Mutating a minibinder against a DUF6916 domain-containing protein from Nitrospirillum amazonense

Target sequence: MLGELKAEHFLPLIDQDFTVTYPDYQETLKLYEIEHGKKSVAPGRFRDPFSLFFNGSDPERVLNQQIHPVTHPTLGTLEIFLVPLGRNENGTFYYQAVFS

Starting binder, 87 residues: MSKADQYLKQIDEARDAGDIDEMLRLAKLAVEEIFRAQKTGAATFKEVQHYRRQAVAALHYIAENASPEAKVKIEEVYELMASYLKN

Predicted structure:
Amino acid sequence: MLGELKAEHFLPLIDQDFTVTYPDYQETLKLYEIEHGKKSVAPGRFRDPFSLFFNGSDPERVLNQQIHPVTHPTLGTLEIFLVPLGRNENGTFYYQAVFS
Amino acid sequence: MSKADQYLKQIDEARDAGDIDEMLRLAKLAVEEIFRAQKTGAATFKEVQHYRRQAVAALHYIAENASPEAKVKIEEVYELMASYLKN
Repeated sequence: MLGELKAEHFLPLIDQDFTVTYPDYQETLKLYEIEHGKKSVAPGRFRDPFSLFFNGSDPERVLNQQIHPVTHPTLGTLEIFLVPLGRNENGTFYYQAVFS
Repeated sequence: MSKADQYLKQIDEARDAGDIDEMLRLAKLAVEEIFRAQKTGAATFKEVQHYRRQAVAALHYIAENASPEAKVKIEEVYELMASYLKN
């Protein structure tokens, strides 16, 4: 389950491709950065928050901010809320996924 | 300190105070200011990227801690961010 994943599960996957697949569309996302968020001292937290940053490959179509089925061979398919942040210099989009 | 930095700092202060409604109000202002600063050249590409990361992290925290009644407004702020990507 997504709540059990930690930043360390994604560290070995930096620079690897993840796939978002729909019947009529596919986008490749390359994980390029992991960033730890503000640490909470609140009781009951399972893990420290972190963010994943992905580069897309399609400069013509942005993935909307919503939950997407994101697949990697090691992790299977994860339901990840992706937020498009902007365009790279080559015109492709980059995205953030927050895990808290 | 830029206006975007000021809003983002105020969001952190509101979080420390447990004031989720104030965080949301400030998050919308931050998102609007980040776009304005990008459009006018007041913020560099790197600064805009940095501000947007902080805004998204804040929105995620807000969404996890806000009452159900705030869902529509939170979605509106995310949609506002998305709209700026298409311009």

The site lay mostly on the target's β-strands. Binder helices 3 and 4 covered a hydrophobic patch formed by target Phe81, Val83, Pro84, Leu85 and Val98, and reached the polar target residues Gln65, Gln96 and Ser100. Helix 3 also met an acidic pair, target Glu33 and Glu35, while helix 1 lay near target Lys38 in a loop.

All structures and outcomes here were computed, and none was measured. Each mutant was compared with the parent sequence, meaning the best design up to that point. Target residues are always labelled as such, and all others belong to the binder.

1. M81I and Y84F changed helix 4, where neither Met81 nor Tyr84 had a lasting contact with the target. This mutant was predicted to bind less tightly than the starting sequence, which remained the parent. Ile81 only grazed target Gln65 and Val83, Phe84 stayed out of contact, and Val56 lost its packing against target Leu85. The β-branched isoleucine may have shifted the helices, but the contacts gave no firm explanation.

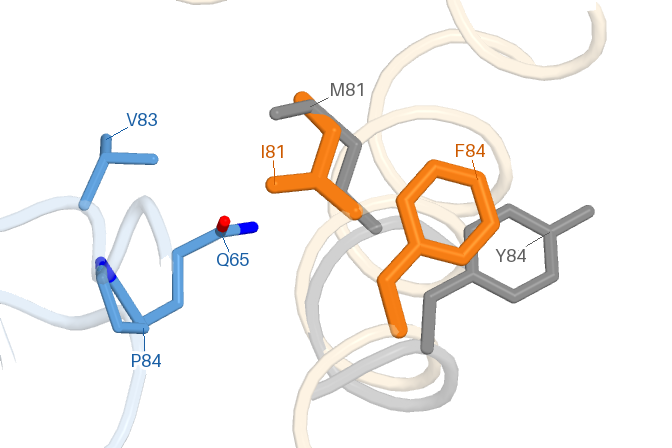
M81I and Y84F near target Gln65, Val83 and Pro84, with old side chains in gray, new ones in orange and target residues in blue. These views use one predicted model apiece and draw its polar contacts as dashes; only those that persist from model to model count as bonds in the text.

2. R52K and H60F altered helix 3. Arg52 had rested on target Leu85 and hydrogen-bonded to its backbone, while His60 had touched target Val98 and bonded to target Ser100. Once both were introduced, the modelled interaction persisted about unaltered, and the parent was kept. Lys52 reproduced the arginine's contacts. Phe60 gave up the hydrogen bond and spread over target Phe81, Val83 and Val98, while Tyr78 left target Phe81. Gains and losses plausibly cancelled.

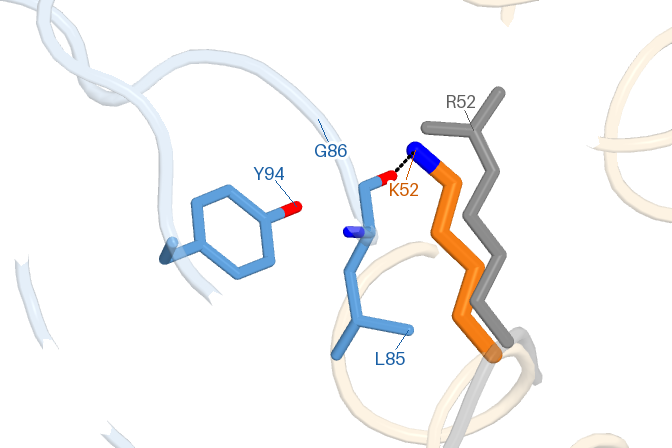
R52K beside target Leu85, Gly86 and Tyr94.

3. A57R, Y78I and L85M came together. Ala57 had lightly touched target Gln96 and Val98, Tyr78 had covered target Gln65, Phe81 and Val83, and Leu85 had rested on target Pro84 and Gly86. Applied to the parent sequence, they strongly disfavored predicted binding and were discarded. The binder could not be placed reliably, so its new contacts were unknown. Crowding by a long, charged arginine and loss of the aromatic ring were both possible causes.

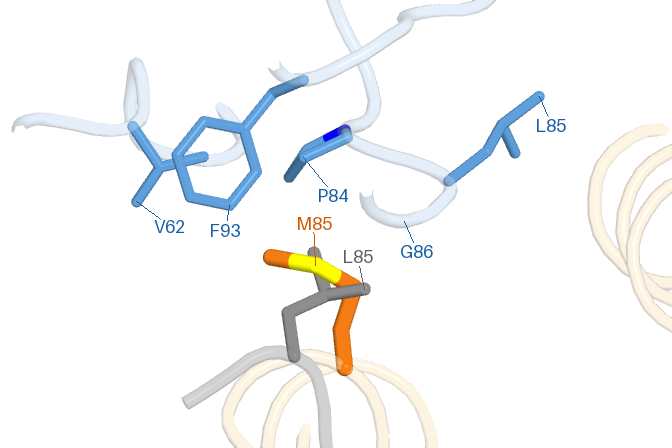
L85M with target Val62, Pro84, Gly86 and Phe93.

4. R53M, H60V and E79A replaced three polar residues. Arg53 had formed salt bridges with target Glu33 and Glu35 and lain against target Phe53, while His60 and Glu79 had hydrogen-bonded to target Ser100 and Gln65, respectively. Predicted binding deteriorated sharply versus the parent. Met53 still packed in place and Val60 touched target Val98, but those salt bridges and hydrogen bonds were gone. Leaving the acidic pair without a positive partner was probably costly.

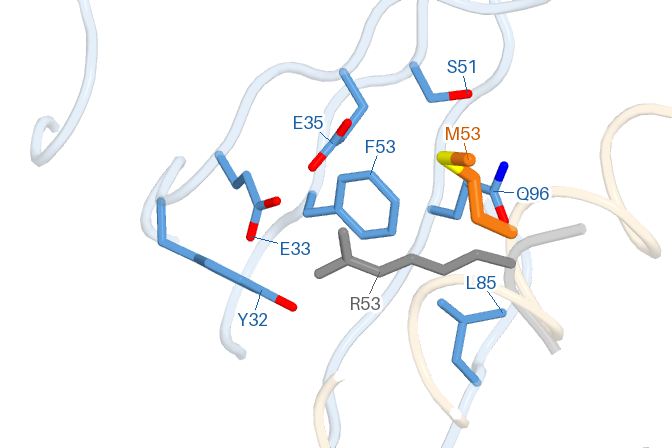
R53M among target Glu33, Glu35, Phe53 and Gln96.

5. Q49K, R52K, H60V and L85P were combined. Gln49 had touched target Tyr94, Arg52 target Leu85, His60 target Val98 and Ser100, and Leu85 target Pro84 and Gly86. The mutant was expected to bind far less tightly than the parent. Both lysines preserved the old contacts and Val60 kept target Val98, but Pro85 merely brushed target Gly86 and Arg87. Proline lacks leucine's reach and disrupts helices, making it the likeliest cause.

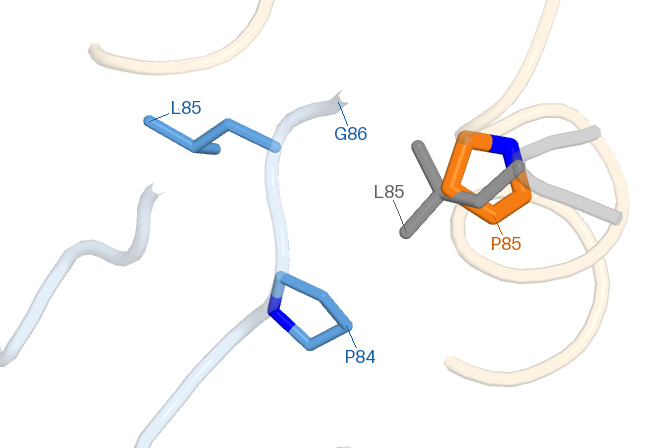
L85P next to target Pro84, Leu85 and Gly86.

6. R53E, V56M, E79H and L85R spanned the interface. Arg53 had paired with the target's glutamates, Val56 had sat on target Val83, Leu85 and Gln96, Glu79 had bonded to target Gln65, and Leu85 had covered target Pro84 and Gly86. With these introduced, the computed interaction weakened greatly, and no dependable arrangement of the complex emerged. Glu53 would presumably be repelled by the acidic pair, and Arg85 would bring charge to a nonpolar contact.

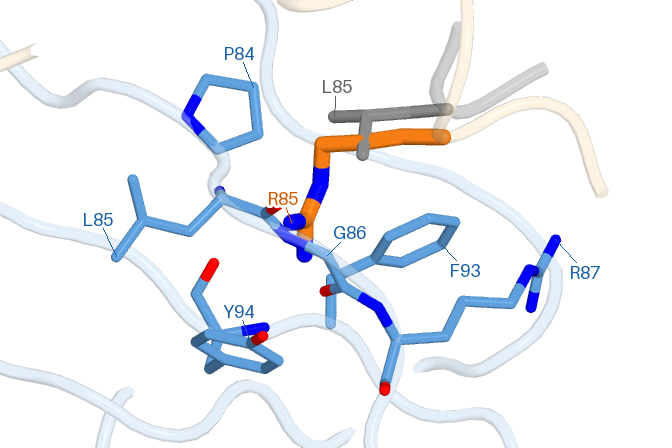
L85R, laid onto the parent's pose, near target Pro84, Gly86, Arg87 and Phe93.

7. R52K and N65H changed Arg52, the partner of target Leu85, and Asn65, which had no stable target contact. Applied to the parent sequence, the pair favored predicted binding, and this mutant became the new parent. Lys52 retained the packing and the bond to the target backbone, His65 stayed off the target, and Val56 parted from target Leu85. These contacts did not explain the gain.

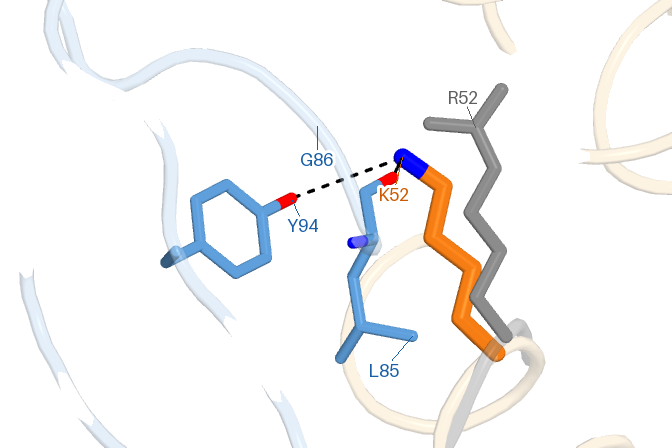
R52K with target Leu85, Gly86 and Tyr94.

8. D12V, F45I and R53K were made in the new parent. There Asp12 had grazed target Lys38, Phe45 had leaned on target Tyr94, and Arg53 had bridged target Glu33 and Glu35 while its backbone bonded to target Gln96. Modelled binding deteriorated greatly, and the parent stood. Lys53 kept target Glu33 and Phe53 but lost target Glu35 and Gln96, and Ile45 fell out of contact. Either the thinner polar network or the missing aromatic packing could have contributed.

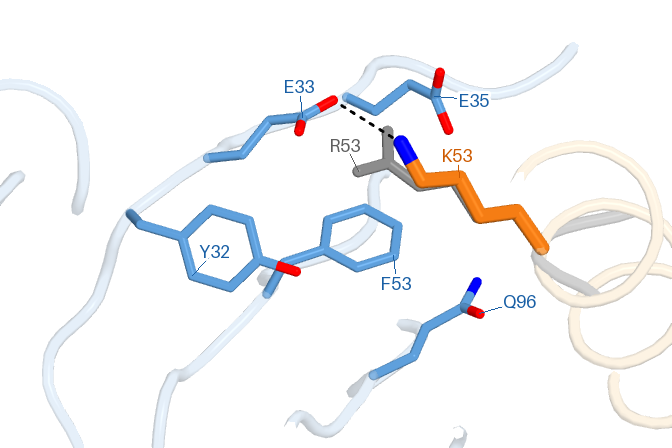
R53K among target Glu33, Glu35, Phe53 and Gln96.

9. R15M, D16E, A57G and H60T involved helices 1 and 3. Arg15 had lain against the like-charged target Lys38, Asp16 had no steady partner in this parent, Ala57 had skimmed target Gln96 and Val98, and His60 had contacted target Val98 and Ser100. The mutant was predicted to bind less tightly than the parent. Met15 reached target Val41, but Thr60 made no bond to target Ser100, and Arg53 lost its backbone bond to target Gln96. Flexible glycine may have loosened helix 3.

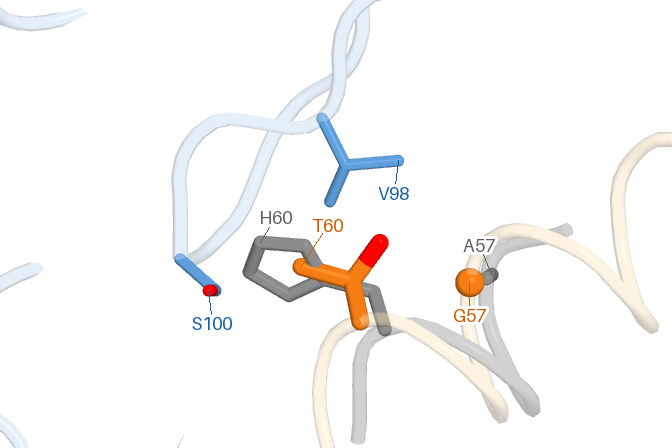
H60T and A57G near target Val98 and Ser100.

10. R53K and E79D conserved the charges of Arg53, at the target's acidic pair, and Glu79, now only brushing target Gln65. Once they were introduced, the predicted interaction weakened, so neither was kept. Lys53 and Asp79 made the same contacts as their predecessors, leaving the cause unclear. Arginine's broad guanidinium group may engage neighboring carboxylates better than lysine's amine, although R53K was not tested alone.

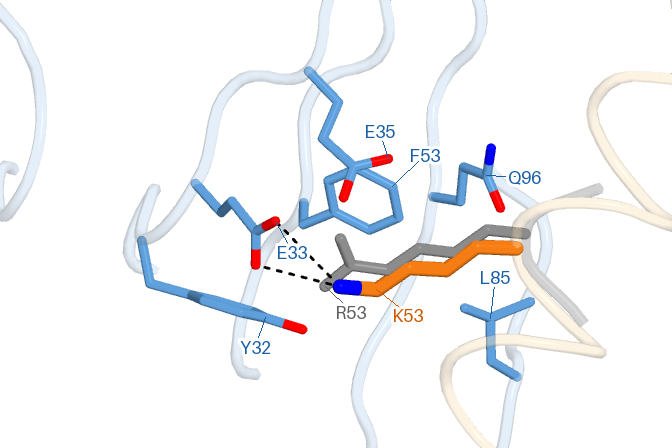
R53K facing target Glu33, Glu35, Phe53 and Gln96.

11. H60V, K73S, M81I and Y84F were made together. His60 had contacted target Val98 and Ser100, Met81 had grazed target Val83 and Leu85, and neither Tyr84 nor the loop residue Lys73 had engaged the target. In the parent sequence, the set favored computed binding, and all four were carried forward. Val60 rested on target Val98, Ile81 settled against target Gln65 and Val83, and Phe84 brushed target Leu85. Gln54 gained a hydrogen bond to target Glu35, as did the Tyr78 backbone to target Gln65, while Lys52 let go of target Leu85. The binder seemed to have reseated itself. H60V, M81I and Y84F had all appeared in poorer mutants, so their value probably depended on the surrounding sequence.

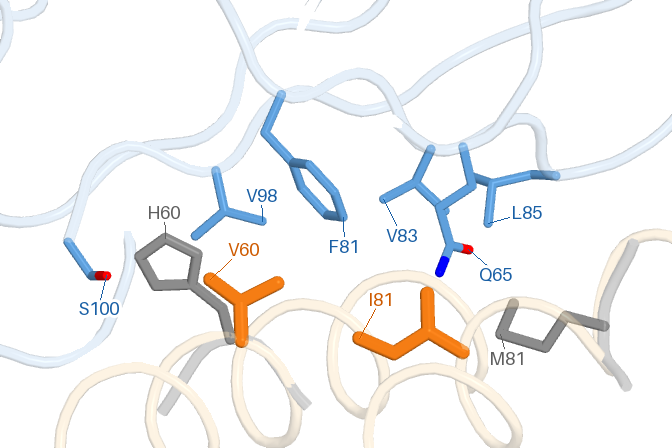
H60V and M81I with target Gln65, Phe81, Val83 and Val98.

12. A57H, E64N and A82T altered helices 3 and 4. Ala57 had skimmed target Gln96 and Val98, Glu64 had just reached target Ser100, and the Ala82 backbone had bonded to target Gln65. Predicted binding deteriorated steeply versus the parent. His57 hydrogen-bonded to target Ser51 and Thr82 packed against target Gln65 and Pro84, but the backbone bond at position 82 disappeared, as did the links from Gln54 to target Glu35 and Asp16 to target Lys38. Larger residues at these alanines may have disturbed a close fit despite adding contacts.

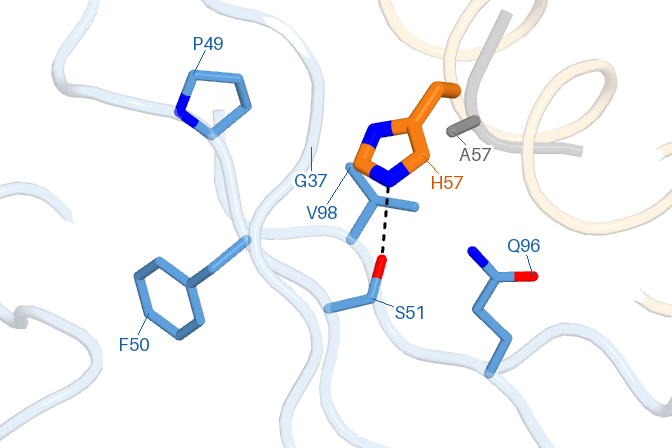
A57H near target Ser51, Gln96 and Val98.

13. R15Q, A30L and A63L replaced Arg15, which had pressed against target Lys38, and alanines in helices 2 and 3 that had no regular target contact. This mutant was expected to bind more tightly than the parent and took its place. Gln15 only grazed target Lys38, and neither leucine met the target. Elsewhere, Val60 reached target Phe81, and Tyr78 packed against target Gln65 and bonded to its backbone. Relief of charge repulsion and firmer helices were both plausible reasons, but they could not be separated.

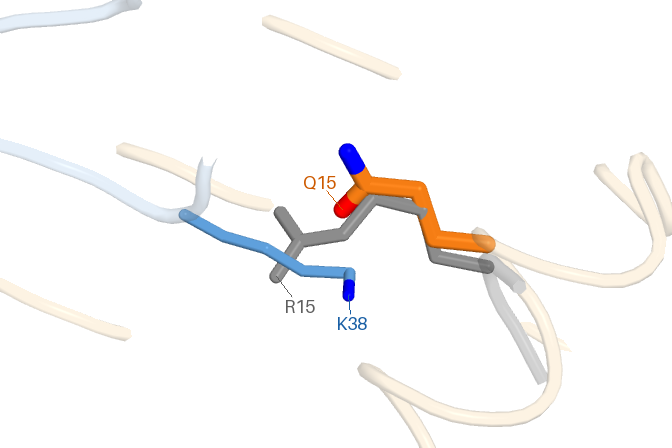
R15Q beside target Lys38.

14. Q54R and V60S changed Gln54, which had hydrogen-bonded to target Glu35, and Val60, which had sat against target Phe81 and Val98. With both introduced, the modelled interaction weakened, and the parent was retained. Despite its charge, Arg54 found no steady partner. Ser60 kept only target Val98, and Tyr78 lost its newly gained contacts with target Gln65. The lost Gln54 bond and a small polar serine on a hydrophobic patch may both have mattered.

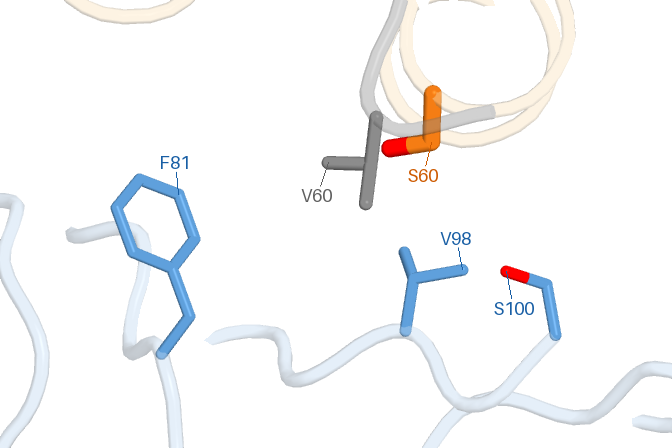
V60S with target Phe81, Val98 and Ser100.

15. R53K, E64R and A82I replaced Arg53 at the target's acidic pair, Glu64, which had hydrogen-bonded to target Ser100, and Ala82, whose backbone had bonded to target Gln65. Applied to the parent sequence, they heavily disfavored predicted binding. Arg64 and Ile82 kept those bonds and added contacts. Lys53 bonded to target Tyr32 but lost the salt bridge to target Glu35, and Val60 slipped off target Phe81. Incomplete charge pairing or bulk at position 82 may have outweighed the additions.

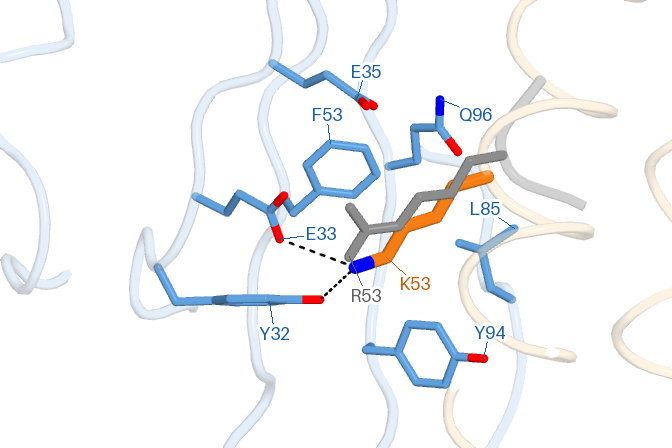
R53K among target Tyr32, Glu33, Glu35 and Phe53.

16. D16W, V60T, E64S and L85M were combined. Asp16 had formed a salt bridge with target Lys38, Val60 had touched target Phe81 and Val98, Glu64 had bonded to target Ser100, and Leu85 had covered target Pro84, Gly86 and Phe93. Computed binding held about steady, and the parent stayed. Trp16 moved to target Val41 and Ala42, Thr60 kept only target Val98, and Ser64 lost contact. Met85 preserved leucine's contacts and added target Leu85. New nonpolar packing perhaps offset the losses.

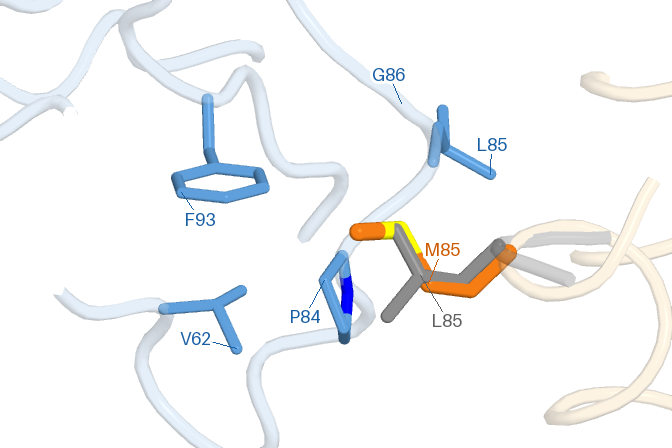
L85M against target Pro84, Leu85, Gly86 and Phe93.

The best design overall was mutant 13, which was predicted to bind far better than the start and had a confidently modelled interface. It carried R15Q, A30L, R52K, H60V, A63L, N65H, K73S, M81I and Y84F.

Final sequence: MSKADQYLKQIDEAQDAGDIDEMLRLAKLLVEEIFRAQKTGAATFKEVQHYKRQAVAALVYILEHASPEAKVSIEEVYELIASFLKN

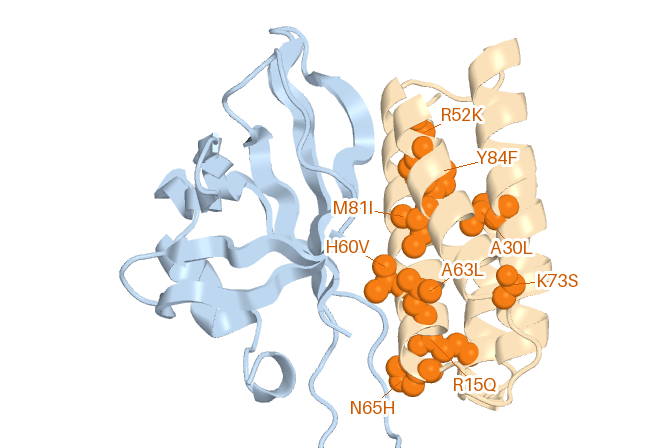
The final complex, with the target in pale blue, the binder in pale orange and side chains that differ from the start as orange spheres.

Because mutations always came in groups, preferences at single positions remained inferences. The predictions most consistently favored arginine at binder position 53, bridging target Glu33 and Glu35 beside target Phe53. Every mutant that replaced it fared worse, even with lysine. They also favored nonpolar packing across the target's strands: Val56 and Ile81 on target Val83, Val60 and aromatic Tyr78 on target Phe81, and leucine, or perhaps methionine, at position 85 on target Pro84, Gly86 and Phe93.

Around that core, the favored design paired Gln54 with target Glu35, Glu64 with target Ser100, and Tyr78 and the Ala82 backbone with target Gln65. It offered target Lys38 acidic or neutral neighbors. The predictions argued against losing or reversing the charge at position 53, replacing the small alanines at 57 and 82, placing serine at 60, and putting proline or arginine at 85.